# Side-chain chemistry of a minibinder against NrdH-redoxin

The site on bacterial NrdH-redoxin poses a problem of mixed chemistry: methionines, valines and prolines lie among loops with exposed backbone, so a binder must cover nonpolar surface without stranding polar groups. All structures and binding effects described here were computed, not measured.

Target sequence: MYMQIKIYSTPMCPYCHMLKDYLKGKGIQFEDINVATDEAAAEEMVKKSGQMGVPVSIIAKDDSTEEVIVGFDKARLNQILGIN

Starting 72-residue minibinder: GNQMSKKIQKIEKLMKKFFKKLAKEKKKKSMEEAHKEFQKILEENGLDDLDQEDQSYFYFLFALFYRRYVRQ

Predicted structure:
């Protein structure tokens, strides 16, 4: 199963950095989307997550389902990404 | 919970005033410089201890205000 991971973040956000560092430390590839400079991406993040906050992880699976994770939720990331 | 708090509402008001002030200065501040200066304002007002939910809103709002500031 292939998963495509988008991380919506801002440059000064500590939890965004912690999330990205965690995924990098696990060897997990992701697209880092800076919503400070990309208004369309900020709008997409709010639409999909229902909130005006960072970080947001959107994990798209090859069966067309998406998981939306608000904040740095390590337990949920581990469950969805198979990090057990 | 730690829902949208009165704390984050107060911070948004301070942030609006802060960026209004910065917009009157001749030189633009970098995002890092603006954040450092605003952090001092939060500390002076006892508003610098944010839980994860408030931090989530704070950094999103800060990015939006900063983008508007540099583009205006």

The binder's helix 3 ran across the site, from target Y15 past V54 to A36, while helix 2 covered target P11 and M12. Each mutant was made from, and compared with, the best design so far, called the template.

## Y59→F/F60→Y/A63→L

On helix 3, Y59 lay against target M12, C13 and P14, F60 filled a nonpolar pocket including target V35, M45 and V54, and A63 met target T10 and A36. Predicted affinity was far lower, and the template stayed. No reliable pose emerged. A buried hydroxyl at 60 or crowding at 63 could have been responsible.

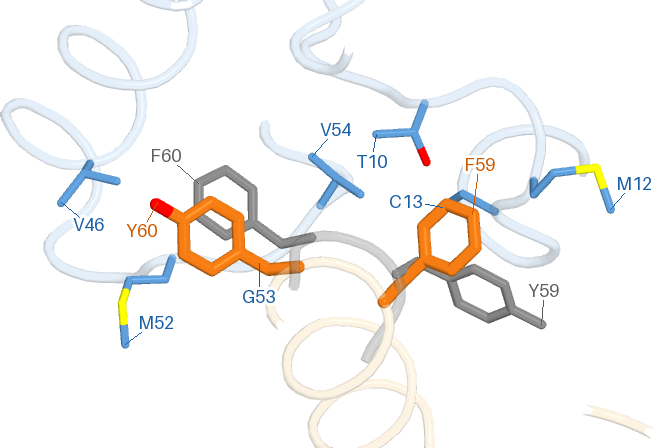
Binder F60→Y and Y59→F near target M12, C13, M52 and V54, with old side chains gray, new ones orange and target residues blue. These views use one predicted model apiece and draw its polar contacts as dashes; the text counts only contacts that most of the models share.

## Y57→W/R67→S/R71→E

Binder Y57 rested on target M52, R67 hydrogen-bonded to the backbone of target V35 and A36, and R71 grazed target T37 and E39. These changes cost a great deal of predicted affinity and were dropped. The binder could not be placed with confidence. Losing two arginines and adding an acid near target E39 may have been electrostatically unfavorable.

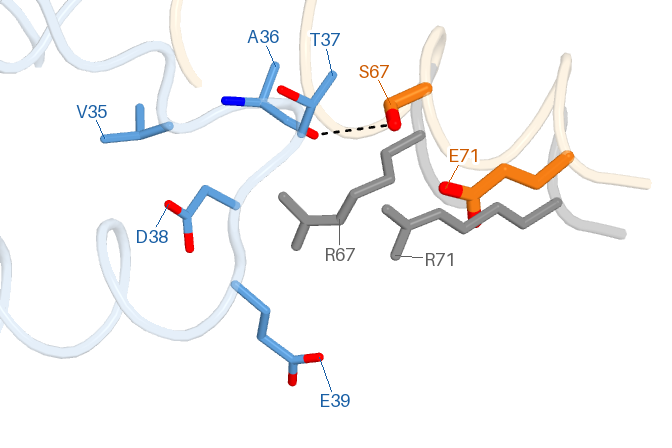
Binder R67→S and R71→E beside target V35 through E39.

## M31→E/S56→M

M31 on helix 2 covered target P11 and M12, while S56 on helix 3 touched target G53 and hydrogen-bonded to target V54. With both changes, predicted affinity climbed, and this mutant became the template.

E31 kept the same partners. M56 gave up serine's side-chain hydrogen bond, retained the backbone bond to target V54, and added contact with target V54, V70 and G71. Binder Y59 gained a backbone hydrogen bond to target T10, although F60, A63 and R67 shed some contact. Methionine's nonpolar reach probably helped, but neither change was tested alone.

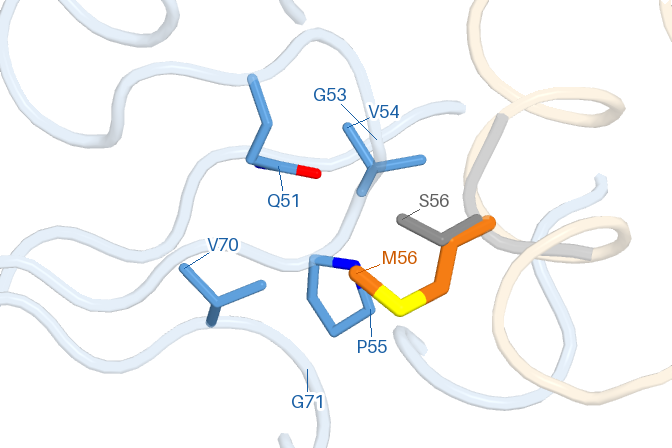
Binder S56→M among target G53, V54, V70 and G71.

## Q55→A/F60→I

Binder Q55 leaned on target Y15, and F60 contacted target V35, A42, M45, M52 and V54. The modelled complex held less tightly than the template, which was kept. A55 still met target Y15, but I60 no longer reached target A42 or M45, suggesting that the shorter, branched side chain underfilled the pocket.

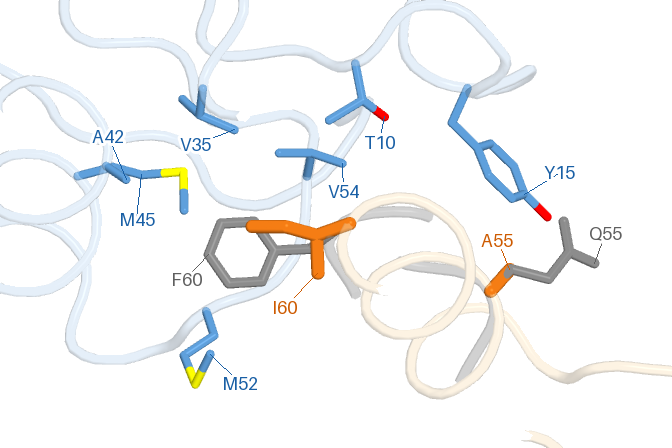
Binder F60→I and Q55→A with target Y15, V35, A42 and M45.

## F60→M/A63→M

Binder F60 occupied the pocket, and A63, a helical turn along, sat against target T10. Carrying both methionines, the binder was predicted to attach far less firmly, and neither was retained. No dependable pose was found; one possibility is that a long side chain had no room at 63.

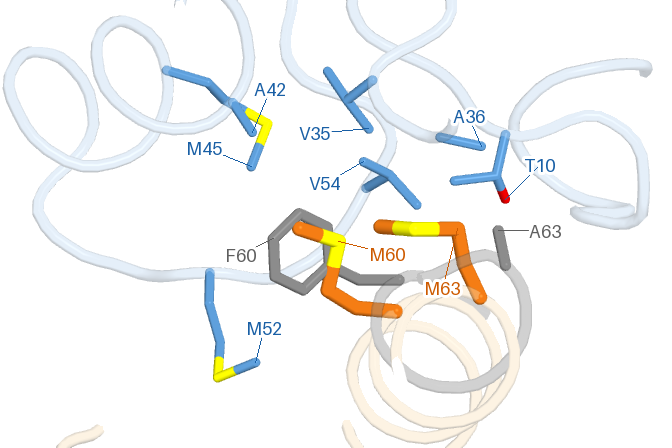
Binder F60→M and A63→M near target T10, V35, A36 and M45.

## L64→V/R68→K

Binder L64 touched target A36, whereas R68 had no lasting partner. Computed association was on par with the template, which remained in place. V64 only brushed target A36, K68 stayed unengaged, and binder F60 lost target A42. These contacts apparently contributed little.

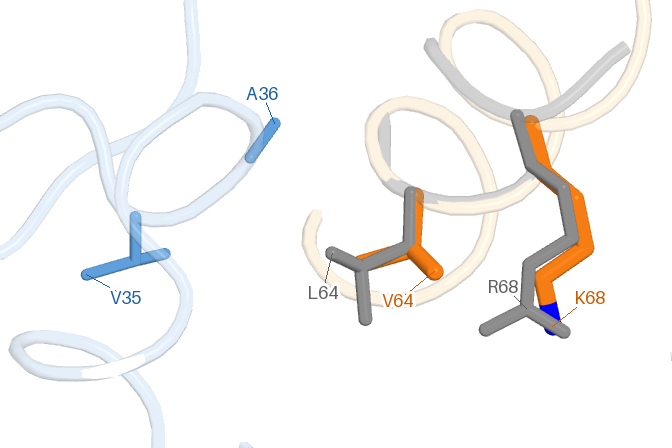
Binder L64→V and R68→K with target V35 and A36.

## F60→I/A63→L

These changes replaced the binder's pocket-filling ring and the methyl group facing target T10. Predicted affinity was much lower, so the template stood. There was no trustworthy pose to inspect. The loss exceeded that of the earlier I60 mutant, pointing to leucine at 63 as an added burden.

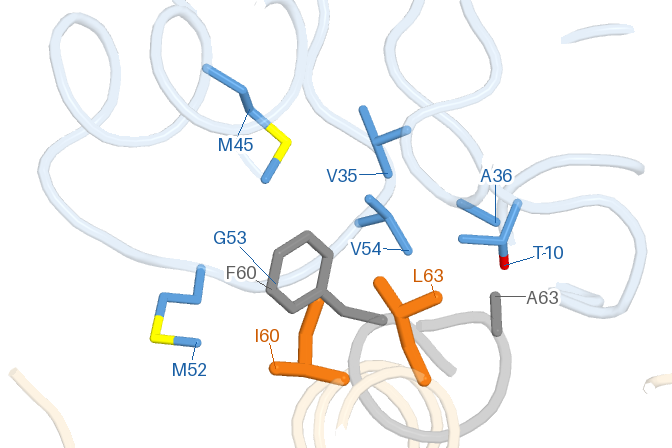
Binder F60→I and A63→L near target T10, V35, A36 and M52.

## E32→V/M56→Q

Binder E32 flanked target M12, and M56 spanned target G53, V54, V70 and G71. As a result of the pair, predicted affinity was lost, and both were discarded. V32 still touched target M12. Q56 preserved the backbone hydrogen bond but lost target V70 and G71, consistent with a polar amide suiting that patch less well than a thioether.

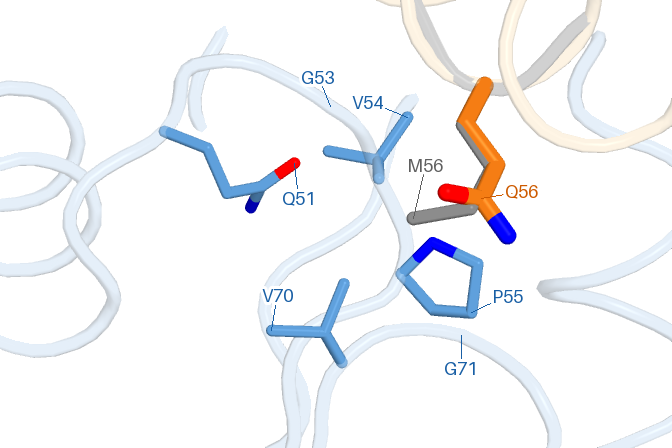
Binder M56→Q with target G53, V54, V70 and G71.

## E32→P/Y59→R

Both binder residues contacted target M12, and Y59 also engaged target T10, C13 and P14. With these changes, predicted affinity fell steeply, leaving the template unchanged. The binding geometry was uncertain. Proline may have disrupted helix 2, and arginine may have been a poor substitute for a ring over nonpolar surface.

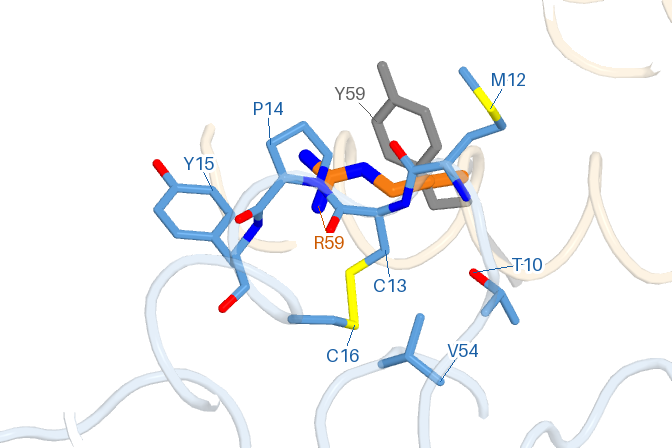
Binder Y59→R, laid onto the template's pose, near target T10, M12, C13 and P14.

## N2→Q/M56→W

N2, in the binder's opening loop, made no sustained contact, while M56 extended to target V70 and G71. The complex was predicted to be less tight, and the mutant was set aside. Q2 skimmed target G50, and W56 kept all of methionine's partners, so the contacts do not explain the loss.

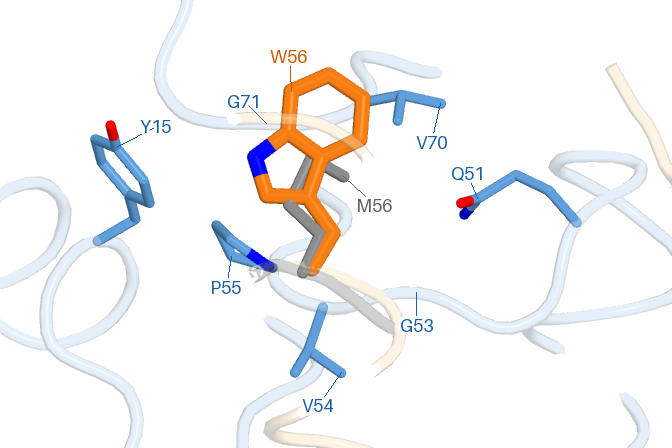
Binder M56→W among target G53, V54, V70 and G71.

## Y57→Q

Binder Y57 lay over target M52 and G53. Carrying glutamine there, the binder was expected to attach more firmly, and it became the template. Q57 made only glancing contact with the same residues. The gain belongs to this single change, though reduced contact does not explain it; perhaps the ring had fitted awkwardly against the loop.

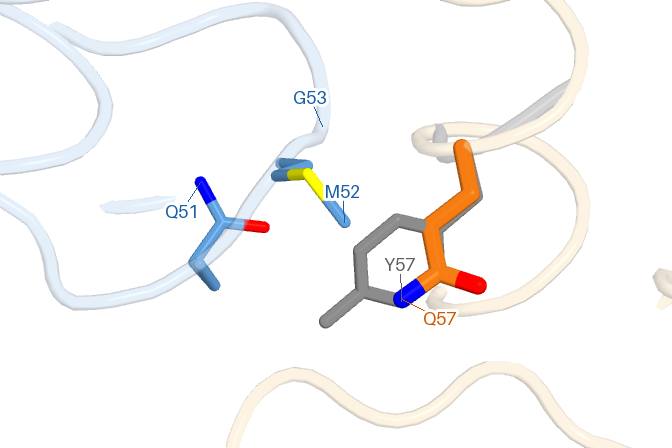
Binder Y57→Q beside target Q51, M52 and G53.

## Q52→Y/Q55→M

Both glutamines, early in helix 3, rested against target Y15. The mutant's predicted association roughly matched the template's, and it was not adopted. Both new side chains kept that contact, and Y52 also reached target G71 and hydrogen-bonded to the backbone of target F72. Binder L64 lost target A36, however, so gains and losses may have cancelled.

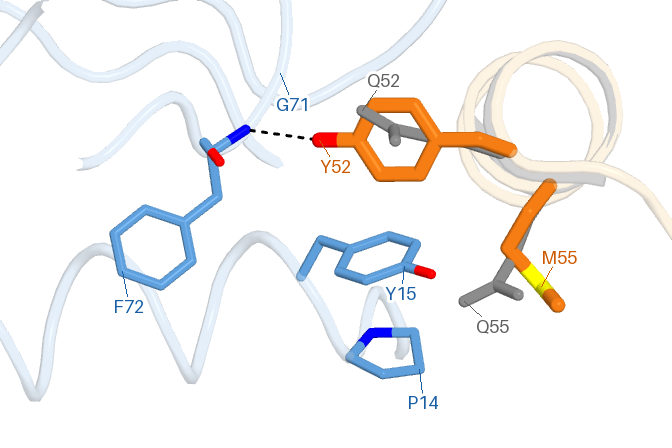
Binder Q52→Y and Q55→M with target Y15, G71 and F72.

## E32→D/F60→L/A63→R

Binder E32 met target M12, F60 sat in the pocket, and A63 faced target T10. Computed affinity was far lower, and the template was retained. No convincing complex formed in the prediction. Arginine plausibly crowded the target at 63, while leucine may have filled the pocket less well.

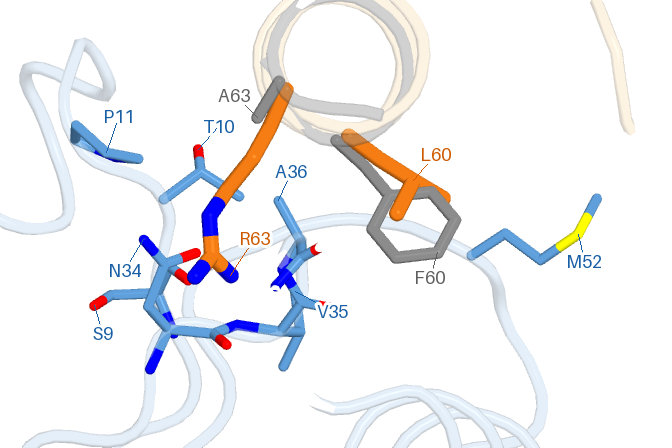
Binder F60→L and A63→R, laid onto the template's pose, near target T10, V35, A36 and M52.

## E32→S/F60→Y/L64→G

Binder E32 and L64 touched target M12 and A36 respectively, with F60 in the pocket. Much predicted affinity was lost through these changes, and none was kept. The pose was again unreliable. As in the earlier Y60 mutant, burying a hydroxyl may have been costly, and serine and glycine could have weakened their helices.

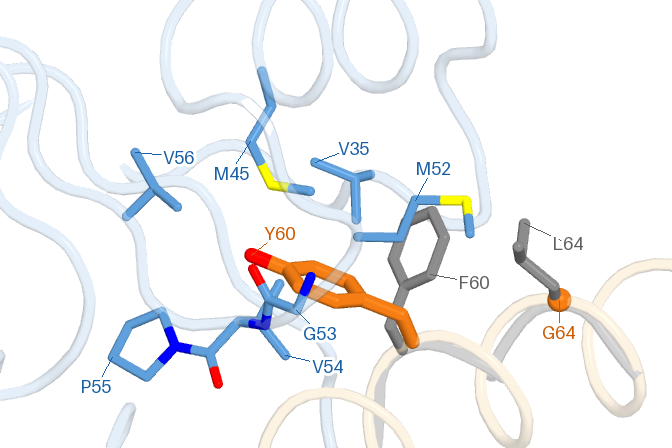
Binder F60→Y and L64→G, laid onto the template's pose, near target V35, M45, M52 and V54.

## E53→K/A63→G

Binder E53 had no persistent target contact, and A63 abutted target T10. Where both changes were made, predicted affinity rose, giving a new template. K53 remained unengaged, and G63 lightly touched target T10 and A36. Binder F62 gained contact with target M12, and binder R67 with target A36. Removing the methyl may have let helix 3 settle closer, although the charge reversal could also have contributed.

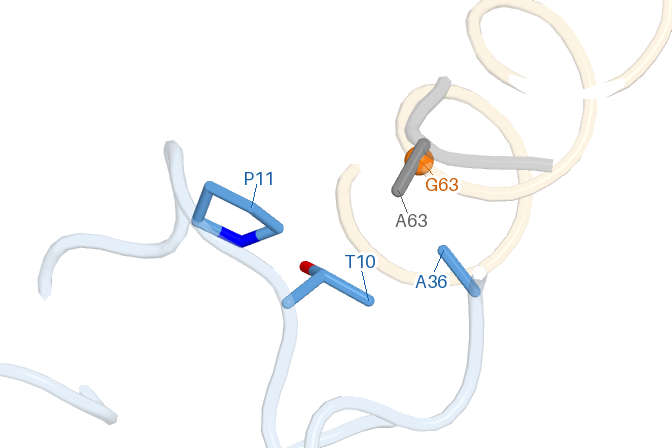
Binder A63→G facing target T10, P11 and A36.

## H35→L/L64→V/R67→A

H35 on helix 2 contacted target M12, binder L64 met target A36, and R67 lay along target A36 and T37. The modelled complex bound more tightly, and all three changes entered the template.

L35 kept target M12, V64 grazed target V35 and A36, and A67 retained target A36, while binder F62 lost target M12. Since L64→V had appeared in a neutral mutant, likelier causes are a more hydrophobic partner for that methionine or removal of the flexible arginine.

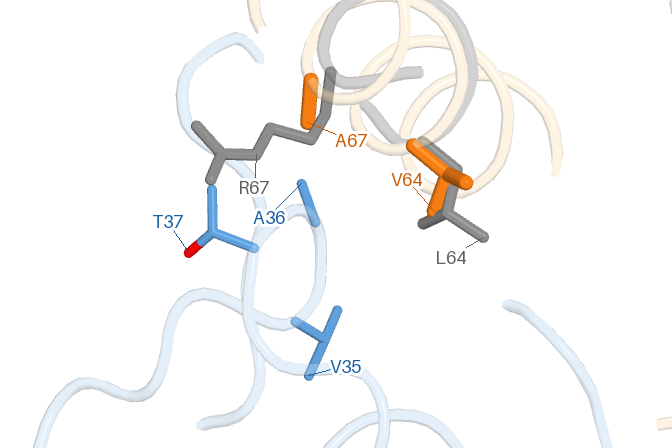
Binder R67→A and L64→V beside target V35, A36 and T37.

## G1→I/F60→M/A67→T

Binder G1 brushed target G50, F60 filled the pocket, and A67 touched target A36. The mutant was predicted to attach about as firmly, so the template stayed. M60 contacted only target V35, M45 and V54. I1 reached target V46, however, and T67 added target T37 and a hydrogen bond to the backbone of target A36, possibly compensating. Methionine's tolerance here suggests that position 63 drove the earlier F60→M/A63→M loss, though the templates differed.

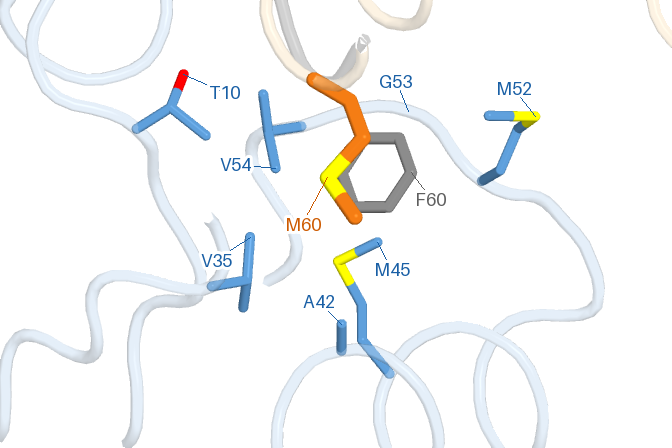
Binder F60→M among target V35, A42, M45, M52 and V54.

## E32→D/L35→E/G63→L

Binder E32 and L35 bordered target M12, and G63 lay close to target T10 and A36. Predicted association was strongly disfavored relative to the template, which was kept. No credible pose remained. The result matched every other enlargement at 63, although a new carboxylate beside target M12 may also have hurt.

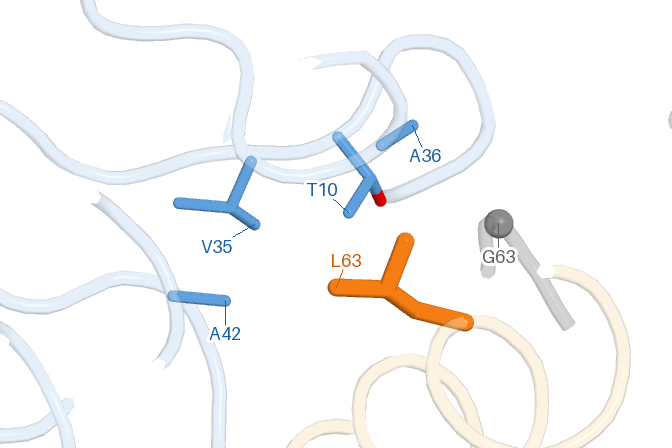
Binder G63→L near target T10, V35, A36 and A42.

## The final design and what the predictions favor

The best design carried M31→E/H35→L/E53→K/S56→M/Y57→Q/A63→G/L64→V/R67→A. It was predicted to bind far better than the starting design, with a confidently modelled interface.

Final sequence: GNQMSKKIQKIEKLMKKFFKKLAKEKKKKSEEEALKEFQKILEENGLDDLDQKDQMQFYFLFGVFYARYVRQ

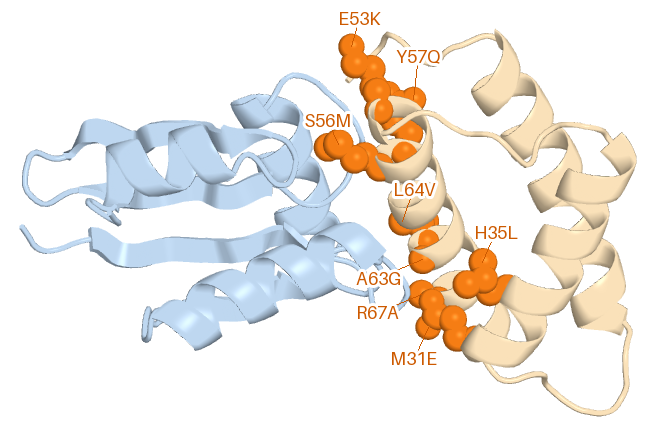
The final complex, with the target pale blue, the binder pale orange and side chains that differ from the start as orange spheres.

The predictions favor an interface built around binder positions 56, 59 and 60. Methionine at 56 reached target V70 and G71 while its backbone hydrogen-bonded to target V54. Tyrosine at 59 covered target M12 through P14, and phenylalanine at 60 filled the pocket, with methionine tolerated in one combination. Around this core, binder E31, E32 and L35 surrounded target M12, and Q52 and Q55 met target Y15. Glutamine was preferred to tyrosine at 57, and small residues at 63 and 67 suited the surface around target T10 and A36.

The predictions argue most consistently against anything larger than alanine at binder position 63. They also discourage glutamine or tryptophan at 56, isoleucine or tyrosine at 60, and replacing Y59. Apart from Y57→Q, these preferences are inferred from combined changes. Together they favor a well-fitted nonpolar core, with little bulk where helix 3 passes target T10.